Researcher: The target is a YpoC family protein from Robertmurraya: MRKNDIQNGFLEWKTIEGRLGELIRIREKQETALLMDKGLSLFYKQLLLVNNMEPNLENKALKELKIKPINVEERLSFIQGRQGSFHSFKQLVELFKELEKQYAKKASLEKF

The starting binder is this nanobody: DVQLVESGGGLVQPGGSLRLSCAASGFFVEFSAMGWFRQAPGKEREFIGAIEGKSGKTFYAISEKGRFTISRDNSKNTLYLQMNSLRPEDTAVYYCAKSSFRRLRSPGDVSYWGQGTLVTVSS

How does it sit on the target?

Modeller: Every structure and binding change here is a computational prediction, not an observation. Numbering is sequential along each chain, with no antibody scheme. In the binder's CDR1 loop, Phe28 and Phe31 cover a largely hydrophobic target patch that includes Tyr44, Leu47, Leu62 and Leu76. In CDR3, Lys98 forms a salt bridge with target Asp37, which also accepts hydrogen bonds from binder Ser100 and Tyr112.

Researcher: What do S100G and S111T do together in CDR3?

Modeller: Predicted affinity is much higher, and this variant becomes the parent sequence. Binder position 100 trades its hydrogen bond to target Asp37 for backbone-to-backbone bonds with target Arg82 and Gln83. Where Ser111 had no steady contact, threonine rests against target Ala33 and Leu34 and bonds to Asp37. CDR1 also gains bonds to target Gln80. Glycine may let the backbones approach, but neither edit can be credited alone.

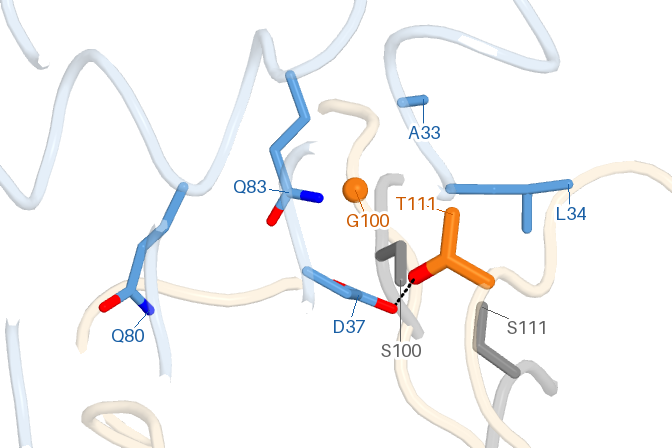
S100G and S111T near target Ala33, Leu34, Asp37 and Gln83, with old side chains gray, new ones orange and target residues blue. Here and below, any dashes link polar atoms that lie close in one sampled model; only those that persist from model to model count as bonds in the text.

Researcher: What about T111Y?

Modeller: That variant is expected to be a much weaker binder. Tyrosine lies against target Leu34 and Asp37 but lacks threonine's contact with Ala33 and hydrogen bond to Asp37. CDR1 also loses contacts with target Gln80, so the bulky ring may shift the binder.

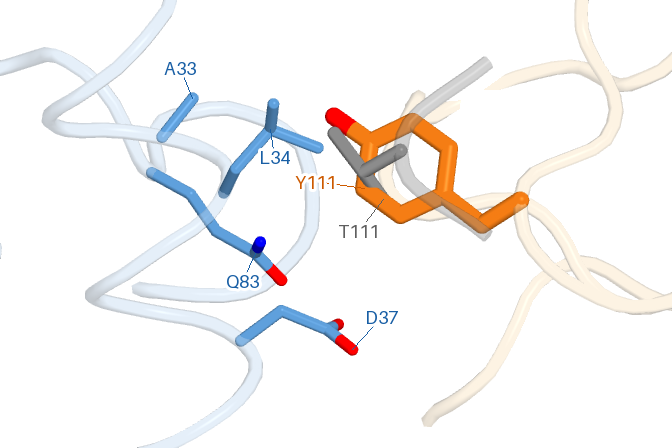
T111Y beside target Ala33, Leu34 and Asp37.

Researcher: And K98N, in the same loop?

Modeller: It is predicted to diminish binding sharply. Binder Lys98 pairs with target Asp37 and hydrogen-bonds to target Gln83. Asparagine is shorter and uncharged, so it cannot supply that salt bridge. The variant has no reliable placement, leaving its contacts unknown.

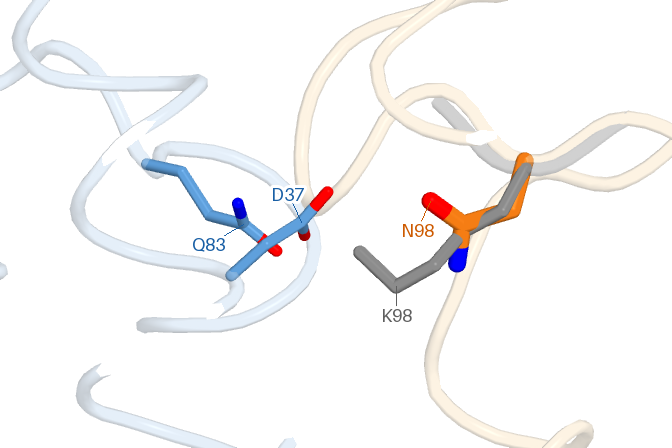
K98N laid onto the parent sequence's pose, with target Asp37 and Gln83.

Researcher: How does F31L in CDR1 fare?

Modeller: It is inferior by the score. The binder's phenylalanine spans target Leu62, Glu73, Leu76, Ser77 and Gln80. Leucine keeps the packing at Leu76 and Ser77 and makes a backbone bond to Gln80, but binder Phe28 and Ser32 lose their bonds to that residue. The broad ring probably covers this surface better.

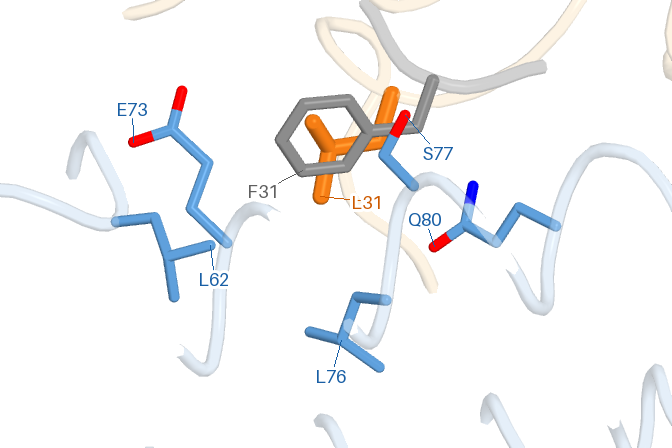
F31L among target Leu62, Glu73, Leu76, Ser77 and Gln80.

Researcher: What happens with G26I, at the start of CDR1?

Modeller: Predicted affinity is much lower. Binder Gly26 only grazes target Leu40, Ser41 and Tyr44, and the isoleucine variant cannot be placed with confidence. The loop may need glycine's small size or backbone freedom, though the contacts do not establish that.

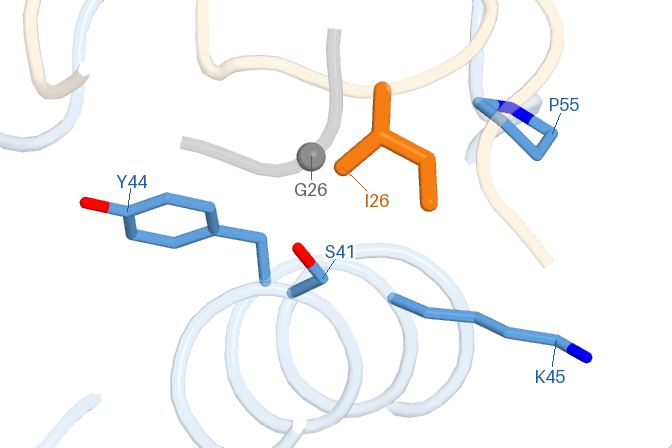
G26I near target Ser41, Tyr44, Lys45 and Pro55.

Researcher: Suppose F27I in CDR1 is paired with F101Y in CDR3?

Modeller: The pair is far inferior by the score. Binder position 27 only brushes the target with either side chain. Binder Phe101 rests on target Lys29, Gln30 and Ala33, whereas tyrosine makes only glancing contacts. Backbone bonds from the binder to target Gln80 and Gln30 also disappear. Both loops seem to loosen, and this variant cannot separate the edits.

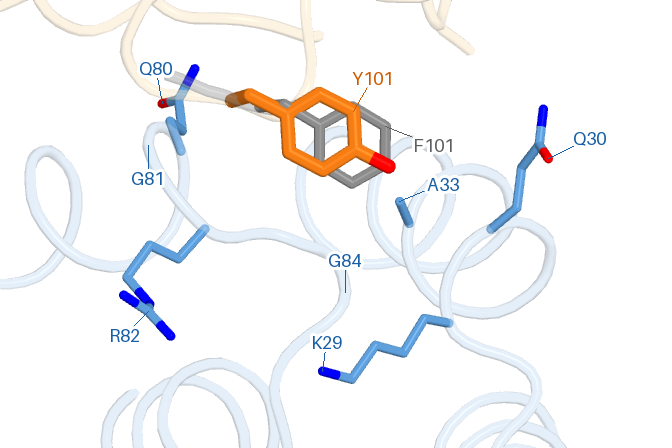
F101Y near target Lys29, Gln30, Ala33 and Gly81.

Researcher: And G26K with G100P?

Modeller: Together they are predicted to diminish binding greatly. Binder Lys26 gains hydrogen bonds to target Ser41 and Asn56. Proline sits against target Ala33 and Gln83, but Gly100's backbone bonds to target Arg82 and Gln83 are gone. Proline has a constrained backbone and no amide hydrogen, which could explain that loss, although G26K may also cost something.

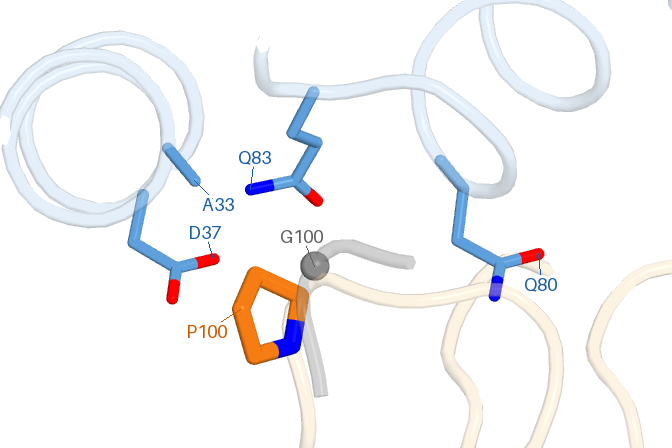
G100P beside target Ala33, Asp37, Gln80 and Gln83.

Researcher: What does V29L do in CDR1?

Modeller: It is predicted to boost binding, and it joins the parent sequence. Neither valine nor leucine steadily touches the target, although neighbouring binder Phe28 gains contact with target Leu47. Leucine may adjust the loop from within, but direct contacts do not explain the gain.

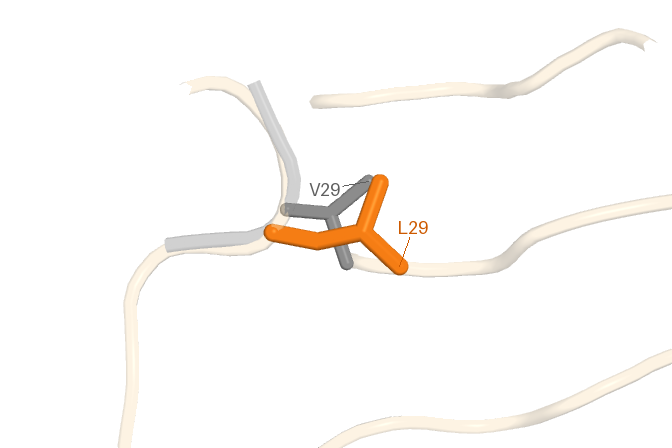
V29L, with no target residue close enough to be drawn.

Researcher: How about F101Y alone?

Modeller: Predicted affinity is about the same, so the parent sequence keeps phenylalanine. That ring contacts target Gln30 and Ala33, while tyrosine retains Ala33. This tolerance suggests that the earlier pair suffered from F27I or from the combination, though V29L was absent then.

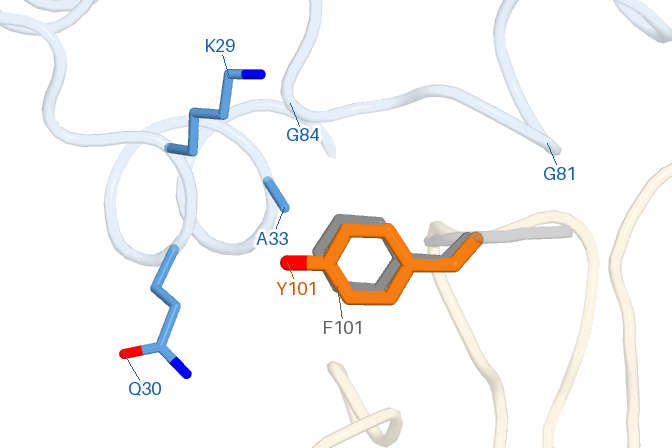
F101Y beside target Lys29, Gln30 and Ala33.

Researcher: What follows from Y112D, at the end of CDR3?

Modeller: The variant is expected to be a far weaker binder. Binder Tyr112 only skims target Asp37, but aspartate puts a second negative charge beside it. Repulsion is the likely cause, and binder contacts with target Gln80 are lost too. Even a lightly engaged position can be sensitive to charge.

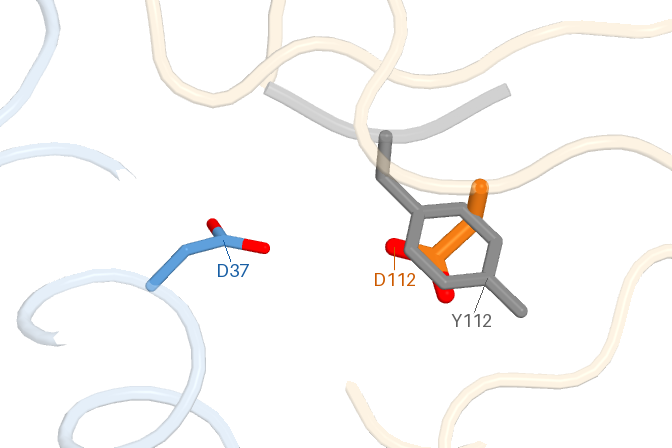
Y112D next to target Asp37.

Researcher: And G26T?

Modeller: It is far inferior by the score. Glycine's faint contacts around target Ser41 give way to a complex with no dependable pose. Threonine and isoleucine both branch next to the backbone, so shape may matter here more than polarity.

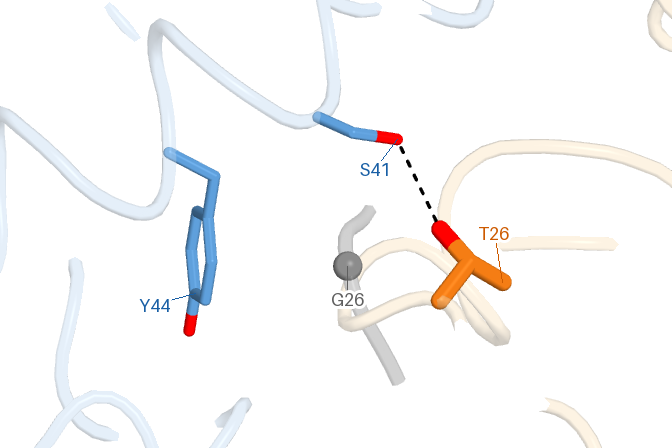
G26T near target Ser41 and Tyr44.

Researcher: What is the effect of T111V?

Modeller: Predicted affinity is much lower. Valine has nearly threonine's shape and still meets target Ala33 and Leu34, but it touches Asp37 with no hydroxyl to offer. Binder Val2 also loses contact with that aspartate. Since the tyrosine variant lacks this hydrogen bond too, a well-placed hydroxyl appears important.

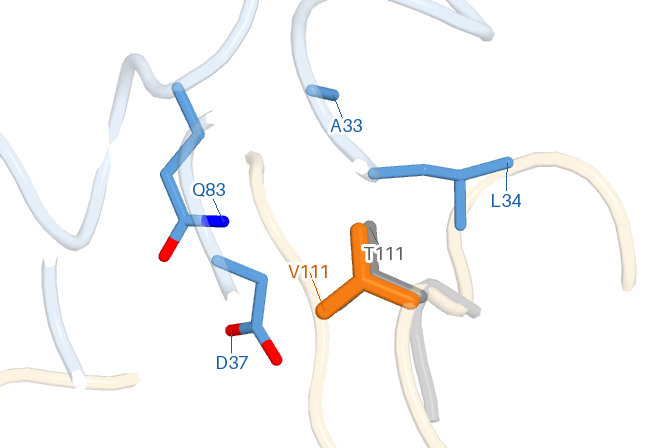
T111V against target Ala33, Leu34 and Asp37.

Researcher: How does G100A compare?

Modeller: It is predicted to diminish binding. Alanine keeps the backbone bond to target Gln83 and nestles against it, but loses the bond to target Arg82. Binder Thr111 also loses contact with target Ala33. Even a methyl group seems to disturb the close fit.

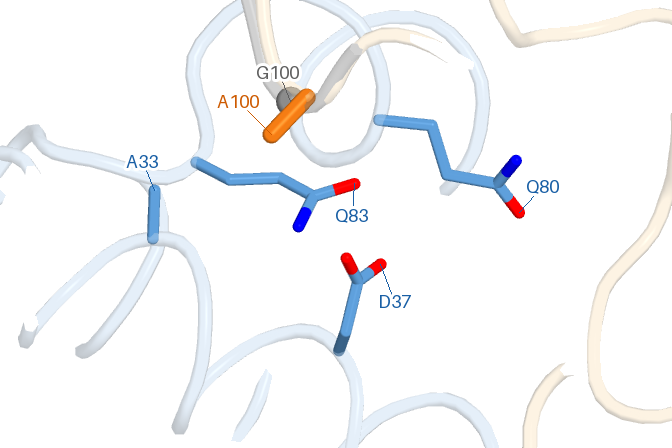
G100A near target Ala33, Asp37 and Gln83.

Researcher: Back in CDR1, what about F27M?

Modeller: This is expected to be a weaker binder. Both side chains lightly touch target Tyr44 and Gln80, and methionine also grazes Asn59, which explains little. Elsewhere, binder Val2 loses target Asp37 and binder Gly100 loses its bond to target Arg82, so the effect may be indirect.

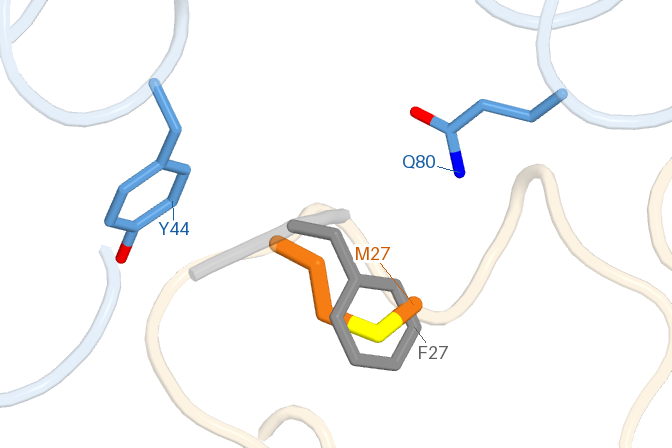
F27M beside target Tyr44 and Gln80.

Researcher: And F28V, next door?

Modeller: It is superior by the score and is carried into the parent sequence. Phenylalanine contacts target Tyr44, Leu47, Leu62 and Leu76, whereas valine keeps just Tyr44, along with the backbone bond to Gln80. However, binder Phe27 now settles against target Tyr44, and Lys54 in CDR2 against target Ser77. A smaller residue may let the surrounding loops seat better.

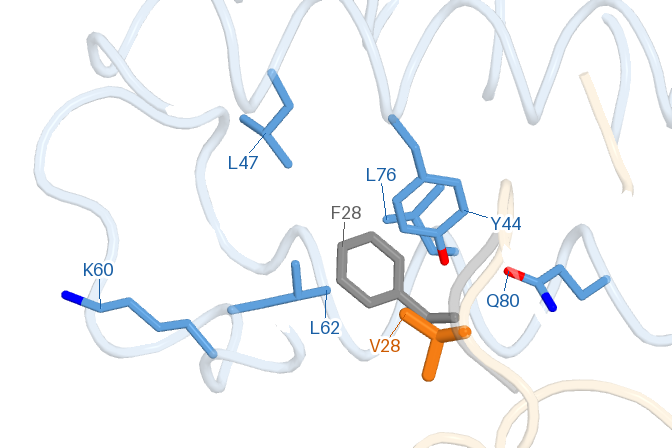
F28V among target Tyr44, Leu47, Leu62, Leu76 and Gln80.

Researcher: What does K98N do in this parent sequence?

Modeller: Predicted affinity is again much lower. Binder Lys98 lies against target Asp37, forms the salt bridge and bonds to target Gln83, while the asparagine variant yields no trustworthy pose. The same result in both backgrounds supports a need for lysine's reach and charge.

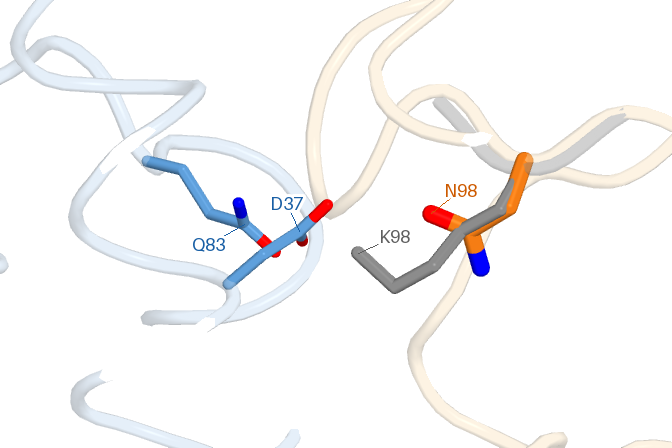
K98N overlaid on the parent sequence's pose, near target Asp37 and Gln83.

Researcher: What about F31Y with G100S?

Modeller: That variant is inferior by the score. Binder Tyr31 keeps most of phenylalanine's contacts but loses target Leu62. Binder Ser100 bonds to target Asp37 and Gln83 but lacks glycine's backbone bond to Arg82, and binder Thr111 loses its bond to Asp37. Serine may compete with threonine for that aspartate, though either edit could contribute.

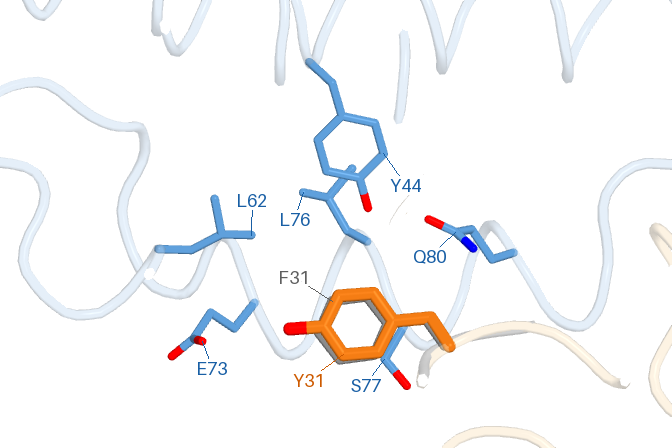
F31Y among target Leu62, Glu73, Leu76, Ser77 and Gln80.

Researcher: And G100S with R102D, both in CDR3?

Modeller: They are predicted to diminish binding greatly. Binder Asp102 keeps arginine's backbone bond to target Gly81 and adds a salt bridge to target Arg82. Yet Ser100 again lacks the backbone bond to Arg82, and binder Phe27, Lys54 and Thr111 lose packing on target Tyr44, Ser77 and Ala33, respectively. The new charge pair apparently cannot offset a poorer fit, and neither edit is isolated.

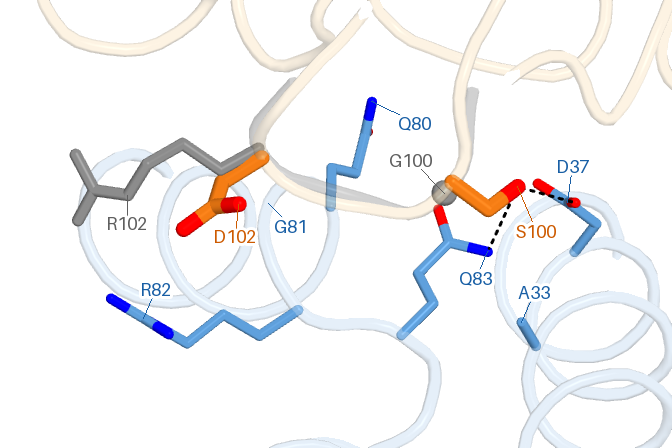
G100S and R102D near target Asp37, Gly81, Arg82 and Gln83.

Researcher: Which design is best overall?

Modeller: The one carrying V29L, F28V, S100G and S111T, whose modelled interface is confident and whose predicted affinity is much higher than the starting design's: DVQLVESGGGLVQPGGSLRLSCAASGFVLEFSAMGWFRQAPGKEREFIGAIEGKSGKTFYAISEKGRFTISRDNSKNTLYLQMNSLRPEDTAVYYCAKSGFRRLRSPGDVTYWGQGTLVTVSS

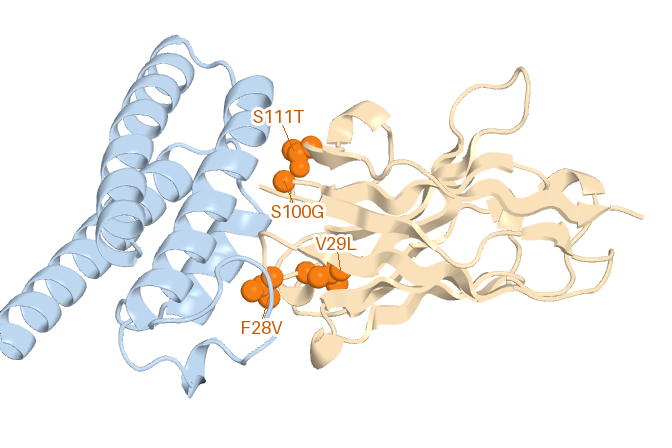
The whole final complex, with the target pale blue, the binder pale orange and side chains that differ from the start as orange spheres.

Researcher: So what does this target want from a binder?

Modeller: The predictions favor meeting target Asp37 with a long, positive lysine at binder position 98 and a threonine at 111, which supplies a hydroxyl while packing against target Ala33 and Leu34. They favor glycine at binder 100, where CDR3 pairs its backbone with the target loop from Gly81 to Gln83. In CDR1, they prefer phenylalanine at 31 across the surface around target Leu76, supported by binder Gly26, Phe27, a compact Val28 and Leu29. Binder position 101 accepts phenylalanine or tyrosine.

On the binder, they argue against branched residues at 26, a side chain at 100, a negative charge at 112, and removing the charge at 98 or the closely held hydroxyl at 111. They also favor a good fit of both loops over extra contacts at any one residue.